Mutating a minibinder against a putative Se/S carrier protein

The target is the putative Se/S carrier protein-like domain-containing protein from Syntrophomonadaceae.

Target sequence: MSNLIKAEKYALFTFNTTSHALKAEKVLKALGAEFLIVPTLREISSSCGLSVKLSWENIEKYYNDLLENKVPVEGVFRVEKEGKKNNITKIEMA

Starting binder sequence: NEEEKEIEKDMEEILEALEALIEDAEEYGESDEELLEEDEFRFWLERMKRFLIKHRGYSKKEAERLIKRLEKKGPRFLLESFKEIASQ

Predicted complex (target, then binder):
Amino acid sequence: MSNLIKAEKYALFTFNTTSHALKAEKVLKALGAEFLIVPTLREISSSCGLSVKLSWENIEKYYNDLLENKVPVEGVFRVEKEGKKNNITKIEMA
Amino acid sequence: NEEEKEIEKDMEEILEALEALIEDAEEYGESDEELLEEDEFRFWLERMKRFLIKHRGYSKKEAERLIKRLEKKGPRFLLESFKEIASQ
Repeated sequence: MSNLIKAEKYALFTFNTTSHALKAEKVLKALGAEFLIVPTLREISSSCGLSVKLSWENIEKYYNDLLENKVPVEGVFRVEKEGKKNNITKIEMA
Repeated sequence: NEEEKEIEKDMEEILEALEALIEDAEEYGESDEELLEEDEFRFWLERMKRFLIKHRGYSKKEAERLIKRLEKKGPRFLLESFKEIASQ
């Protein structure tokens, strides 16, 4: 598992509920995905304090995997660390 | 091997989450008592207990007693103690 933990560039999926975040974790684990469950960044307005952290190249694949398994994703964000600040961009999925 | 990768993933998720929550509490001037009672922090305490049971041979009661003991000493002490135990 390449080091997503200390990544300065990564993506977040947010969820409407804790139940959705936990189902996402279960689905992604079963698929052998590379991801982490993390606290939602304070800078992001979200209904749930749990997010899925993943690499940018996996956004489309894992998003579609979750949709196929009926796990709704609230939002998708790209994050870049710039010193002590996060540069956050919301991505609109097709 | 797969088991070792799973242990590392579980451990690193917990450590990173606790560090982030503690740093946020310190930035906003939140007391230890306030942080320890937050639902989000308690979620990660349950993940600590599950890690000890699943990967470090603790019974449910042993994990509960240990975590409660560490809570009394504060969130930073709890984080550092878990880090030591998880690395064994």

Every structure and binding outcome here comes from computation rather than experiment.

1. Does L21V leave the target bound more firmly than the starting design does? No, less firmly, by prediction. Leu21, in the binder's first helix, rests against target Pro39, while the valine design has no reliable pose. The shorter branch may not reach the proline ring. The starting design remains the current lead.

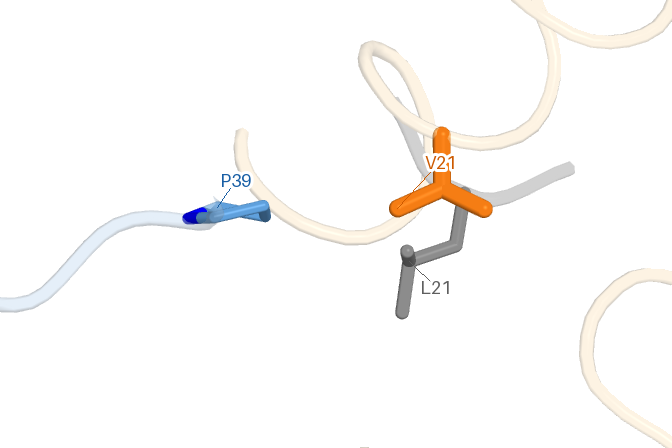
L21V beside target Pro39, with the old side chain gray, the new one orange and target residues blue. Each close-up shows one of several predicted models, with close polar atoms joined by dashes; the text goes by what most predictions agree on, which may be fewer bonds.

2. Is A17R worth making? Probably not; binding is predicted to fall sharply. Binder Ala17 also lies against target Pro39, and with arginine the binder cannot be placed with confidence. A long, charged side chain probably does not fit where a methyl group sits.

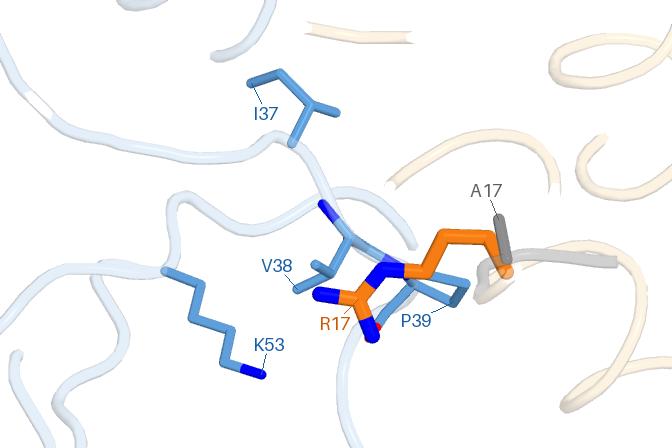
A17R overlaid on the earlier pose, with target Ile37, Val38, Pro39 and Lys53.

3. Would K9L/L21F hurt the binder's grip? Yes, the modelled grip weakens greatly. In the current lead, Lys9 touches target Phe35 and Leu36, near the like-charged Lys29, and binder Leu21 meets target Pro39. No dependable pose emerges to show which replacement does the harm.

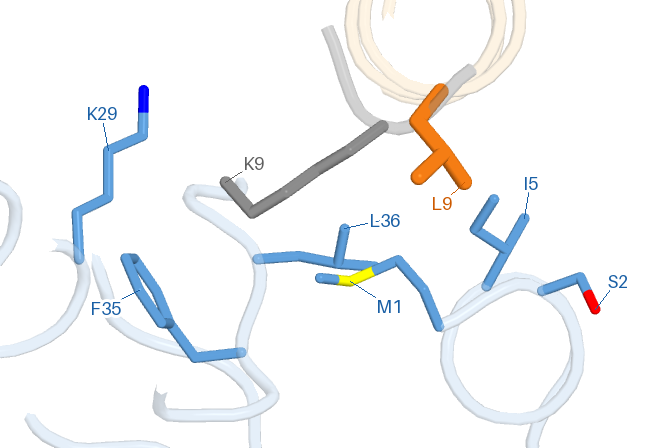
K9L near target Lys29, Phe35 and Leu36.

4. Does E13Q/A17S/W44Y enhance binding? No, it greatly reduces predicted binding. Binder Glu13 hydrogen-bonds to the backbone of target Ile37, and binder Trp44, in the third helix, covers target Ile37, Val38 and Leu50. The new pose is uncertain, but hydroxyl groups at binder positions 17 and 44 may suit this nonpolar surface poorly.

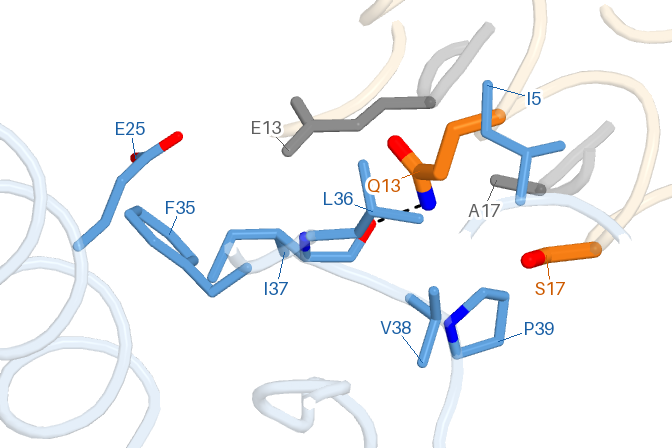
E13Q and A17S along target Leu36, Ile37, Val38 and Pro39.

5. How does predicted affinity change with E13Q/Y28L? It falls. Binder Gln13 keeps the backbone hydrogen bond and removes a like charge near target Glu25, but loses glutamate's packing against target Leu36 and Ile37. Binder Leu28 touches target Arg42, as tyrosine does. The lost packing may matter, though neither mutation is isolated.

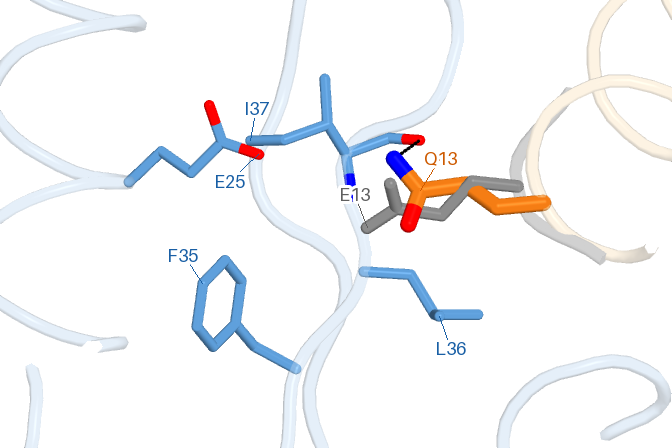
E13Q with target Glu25, Phe35, Leu36 and Ile37.

6. Is the target held more firmly with E16R/F43I? No, far less firmly in the model. The current lead's Glu16 forms a salt bridge with target Lys53, and its Phe43 lies against target Leu22 and Leu50. Without a trustworthy new pose, charge repulsion and reduced nonpolar coverage are only plausible explanations.

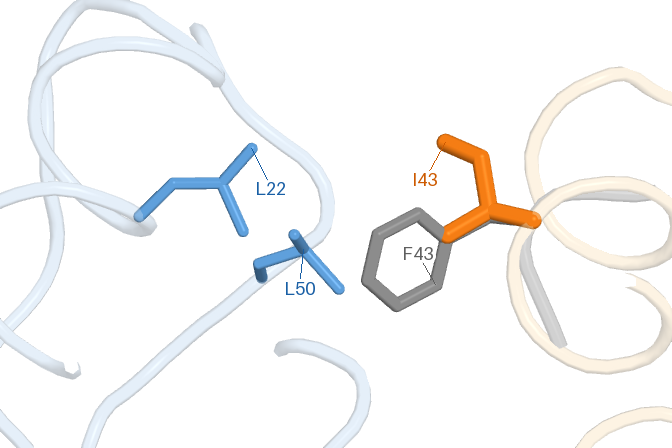
F43I overlaid on the earlier pose, with target Leu22 and Leu50.

7. Is A20M worth a try? Probably, yes: a large gain is predicted. Binder Ala20 makes no lasting contact, whereas Met20 reaches target Pro39 and Leu41. The flexible, nonpolar chain seems to fill unused space, outweighing the loss of binder Asp24's packing and salt bridge with target Arg42. This design becomes the current lead.

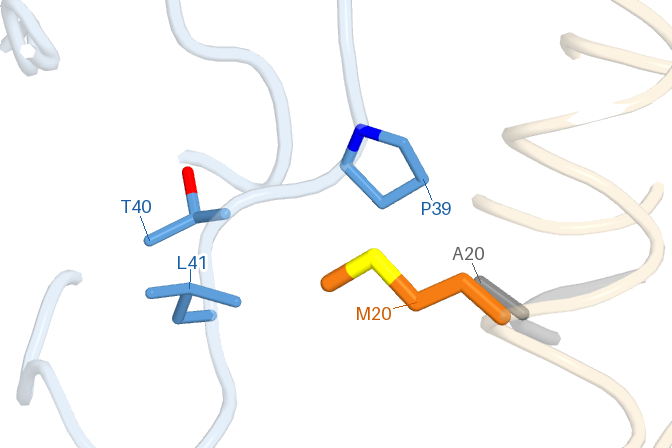
A20M beside target Pro39, Thr40 and Leu41.

8. Would K9H/E13I/D24E loosen the grip? Yes, predicted binding is much weaker. Binder residue 9 shifts from target Leu36 to Ile5, and binder Glu24 bonds to the backbone of target Arg42 but nears the target's negative Glu43. Binder Ile13 loses the hydrogen bond to target Ile37, a likely cost of a side chain with no polar atoms.

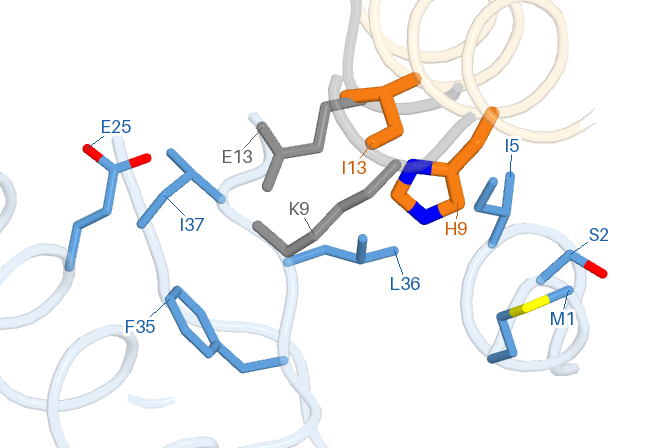
E13I and K9H near target Ile5, Leu36 and Ile37.

9. Does A17S/R47D strengthen binding? No, computed binding drops steeply. The current lead's Arg47 pairs with target Glu25, so aspartate could turn attraction into repulsion, while serine would put a hydroxyl beside target Pro39. The model settles on no clear pose to confirm either idea.

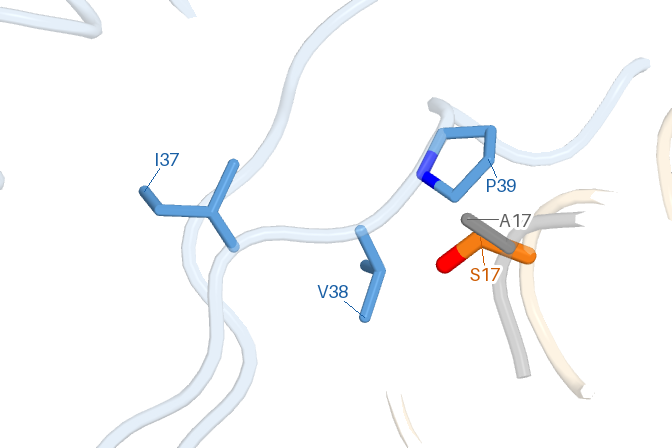
A17S with target Ile37, Val38 and Pro39.

10. What happens to predicted affinity with A17G/E38R/W44F? It rises. Binder Gly17 only grazes target Pro39, and binder Phe44 keeps target Ile37, Val38 and Pro39 but gives up Leu50. The binder's loop residue 38, previously out of contact, now brings a like charge near target Arg42. Smaller side chains may let the binder settle differently: its Met20 gains target Val38, its Asp24 regains the salt bridge, and its Arg50 leaves the vicinity of target Lys29. All three mutations carry forward.

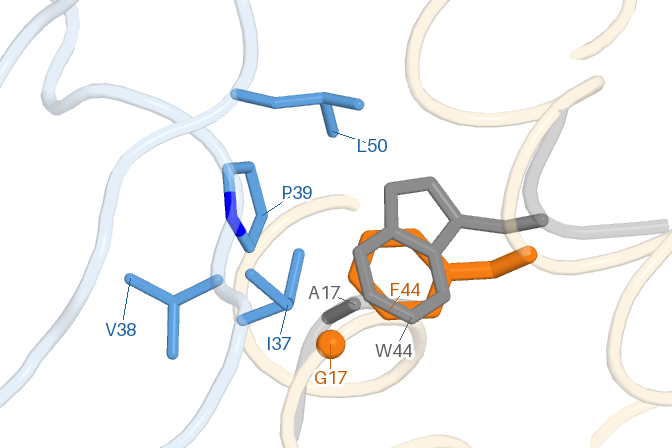
W44F and A17G with target Ile37, Val38, Pro39 and Leu50.

11. Does E13Q/F44W bind the target more firmly than the current lead? No, much less firmly, by prediction. Binder Gln13 keeps its hydrogen bond but stops packing against target Ile37, and the restored Trp44 misses target Pro39. Either loss could contribute.

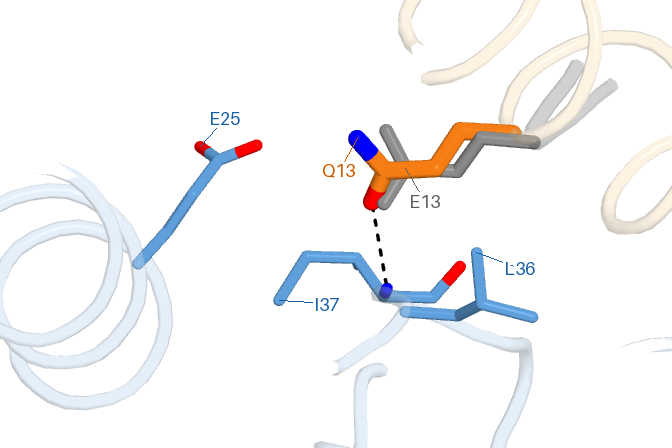
E13Q beside target Glu25, Leu36 and Ile37.

12. Is K9H/E12A worthwhile? Probably, yes; a gain in binding is predicted. Binder Lys9 touches target Met1, whereas His9 lies against target Phe35 and hydrogen-bonds to its backbone. Binder Ala12 preserves the contact with target Ile5. Binder Asp10 also gains a salt bridge with target Lys29, and binder Glu16 meets target Leu36, so the first helix may be better anchored. Both mutations join the current lead.

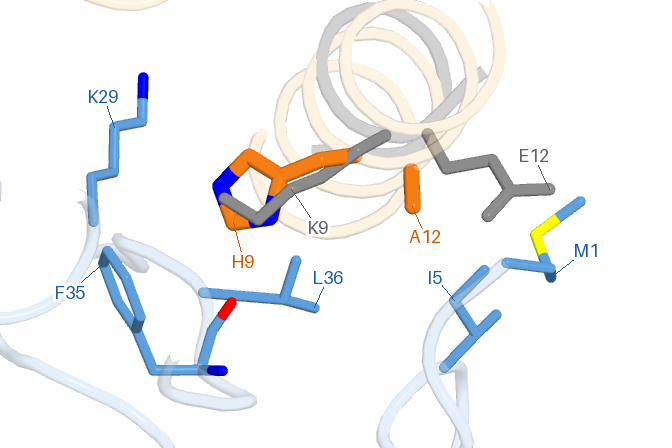
K9H and E12A near target Met1, Ile5, Lys29 and Phe35.

13. Would A12M/G17M/F44L hurt the grip? Yes, a large weakening is expected. Binder Met12 still touches target Ile5, and binder Met17 reaches target Ile37 and Pro39. However, the binder's Leu44 loses phenylalanine's contacts, and its His9 loses the backbone hydrogen bond. Bulk at position 17 may prop the interface open.

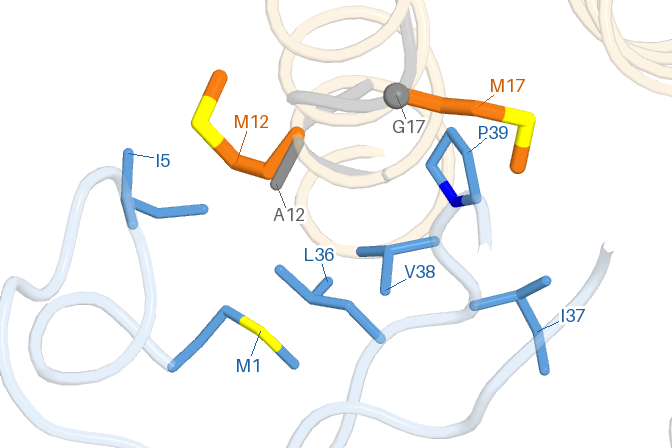
A12M and G17M with target Ile5, Ile37 and Pro39.

14. Does D24E enhance binding? No, predicted binding is about the same. Binder Glu24 keeps the salt bridge with target Arg42 and adds a hydrogen bond to its backbone, but approaches target Glu43. Attraction and repulsion may cancel, and the current lead keeps Asp24.

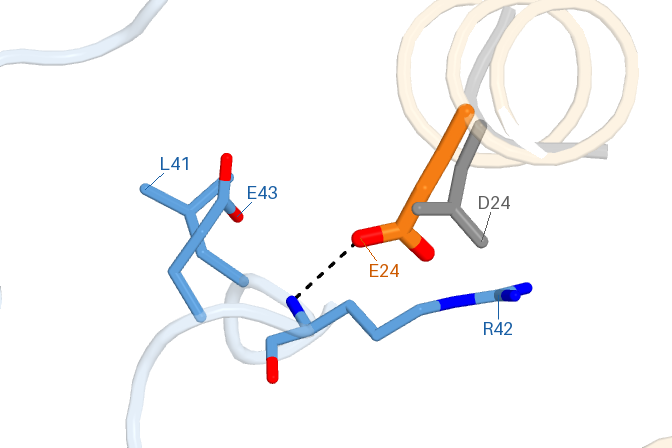
D24E beside target Leu41, Arg42 and Glu43.

15. How does predicted affinity respond to E30D/R56K? It holds roughly steady. Either acid at binder loop position 30 pairs with target Arg42, and neither base at binder position 56 makes a stable contact. Preserving charge appears sufficient here. Neither mutation is kept.

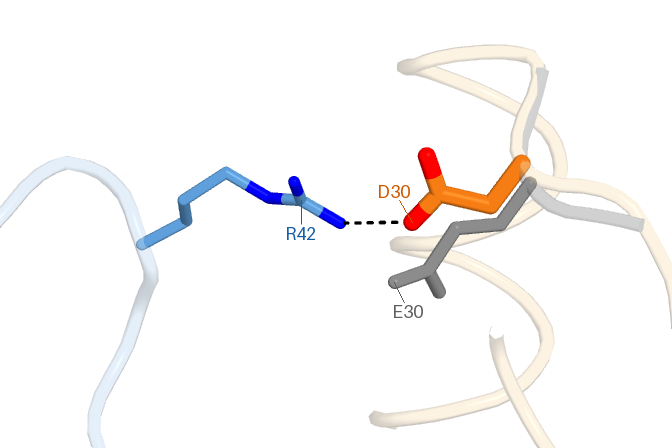
E30D beside target Arg42.

16. Does Y28E/F43Q/F44V give a firmer hold on the target? No, the modelled hold is far weaker. Binder Glu28 still touches target Arg42, but binder Gln43 loses target Leu22 and Ile37, and binder Val44 merely brushes target Pro39. The binder's Met20 also leaves that proline, and its His9 hydrogen bond disappears. Removing both phenylalanines probably hollows out the nonpolar interface.

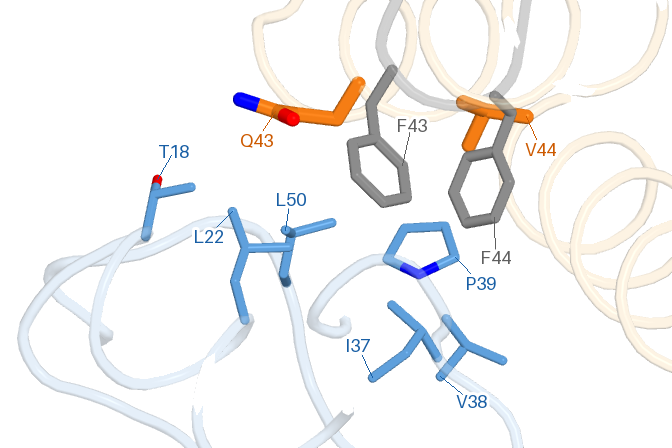
F43Q and F44V with target Leu22, Ile37, Pro39 and Leu50.

17. Is D24E/E40Y worth adopting? Probably not; binding is predicted to fall. Binder Glu40 touches target Pro39 and Gly49, while tyrosine trades the proline for target Leu50 and bonds to the Gly49 backbone. Binder Glu24 now lacks the salt bridge with target Arg42. Since D24E alone is neutral, the tyrosine or the combination is the likely cause.

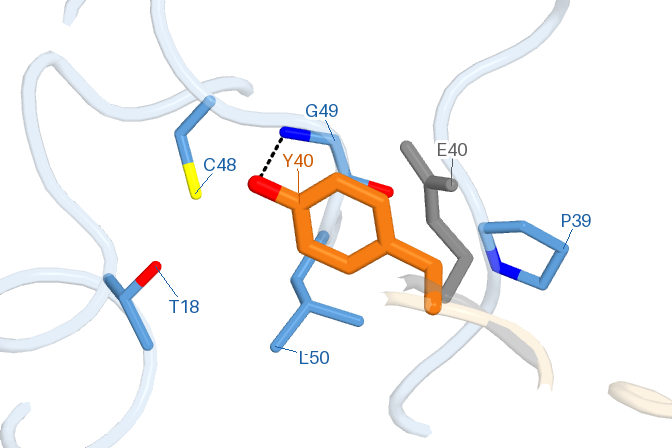
E40Y near target Pro39, Gly49 and Leu50.

The best design overall is design 12, which carries K9H/E12A/A17G/A20M/E38R/W44F. It is predicted to bind far better than the start, with a confidently modelled interface.

Final binder sequence: NEEEKEIEHDMAEILEGLEMLIEDAEEYGESDEELLERDEFRFFLERMKRFLIKHRGYSKKEAERLIKRLEKKGPRFLLESFKEIASQ

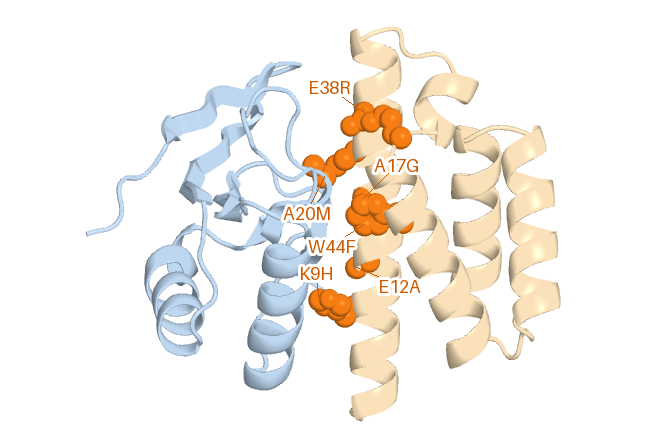
The final complex, with the target pale blue, the binder pale orange and the mutated side chains as orange spheres.

The predictions favor nonpolar coverage of the target strand from Ile37 to Pro39 and of nearby Leu22 and Leu50. On the binder, that means methionine at 20, the only gain traced to a single mutation, with leucine at 21, phenylalanines at 43 and 44, and a tiny residue, glycine or alanine, at 17.

Around this patch, they favor polar side chains that meet the target's backbone, as binder His9 and Glu13 do. They also favor complementary charges: binder Asp10 for target Lys29, binder Glu16 for target Lys53, binder Arg47 for target Glu25, and acids at binder positions 24 and 30 for target Arg42.

In the binder, the predictions argue against bulk at 17 or shortening Leu21. On evidence from combined mutations only, they also disfavor replacing Glu13, reversing the charge at 16 or 47, placing tyrosine at 40, and removing the aromatic rings at 43 and 44.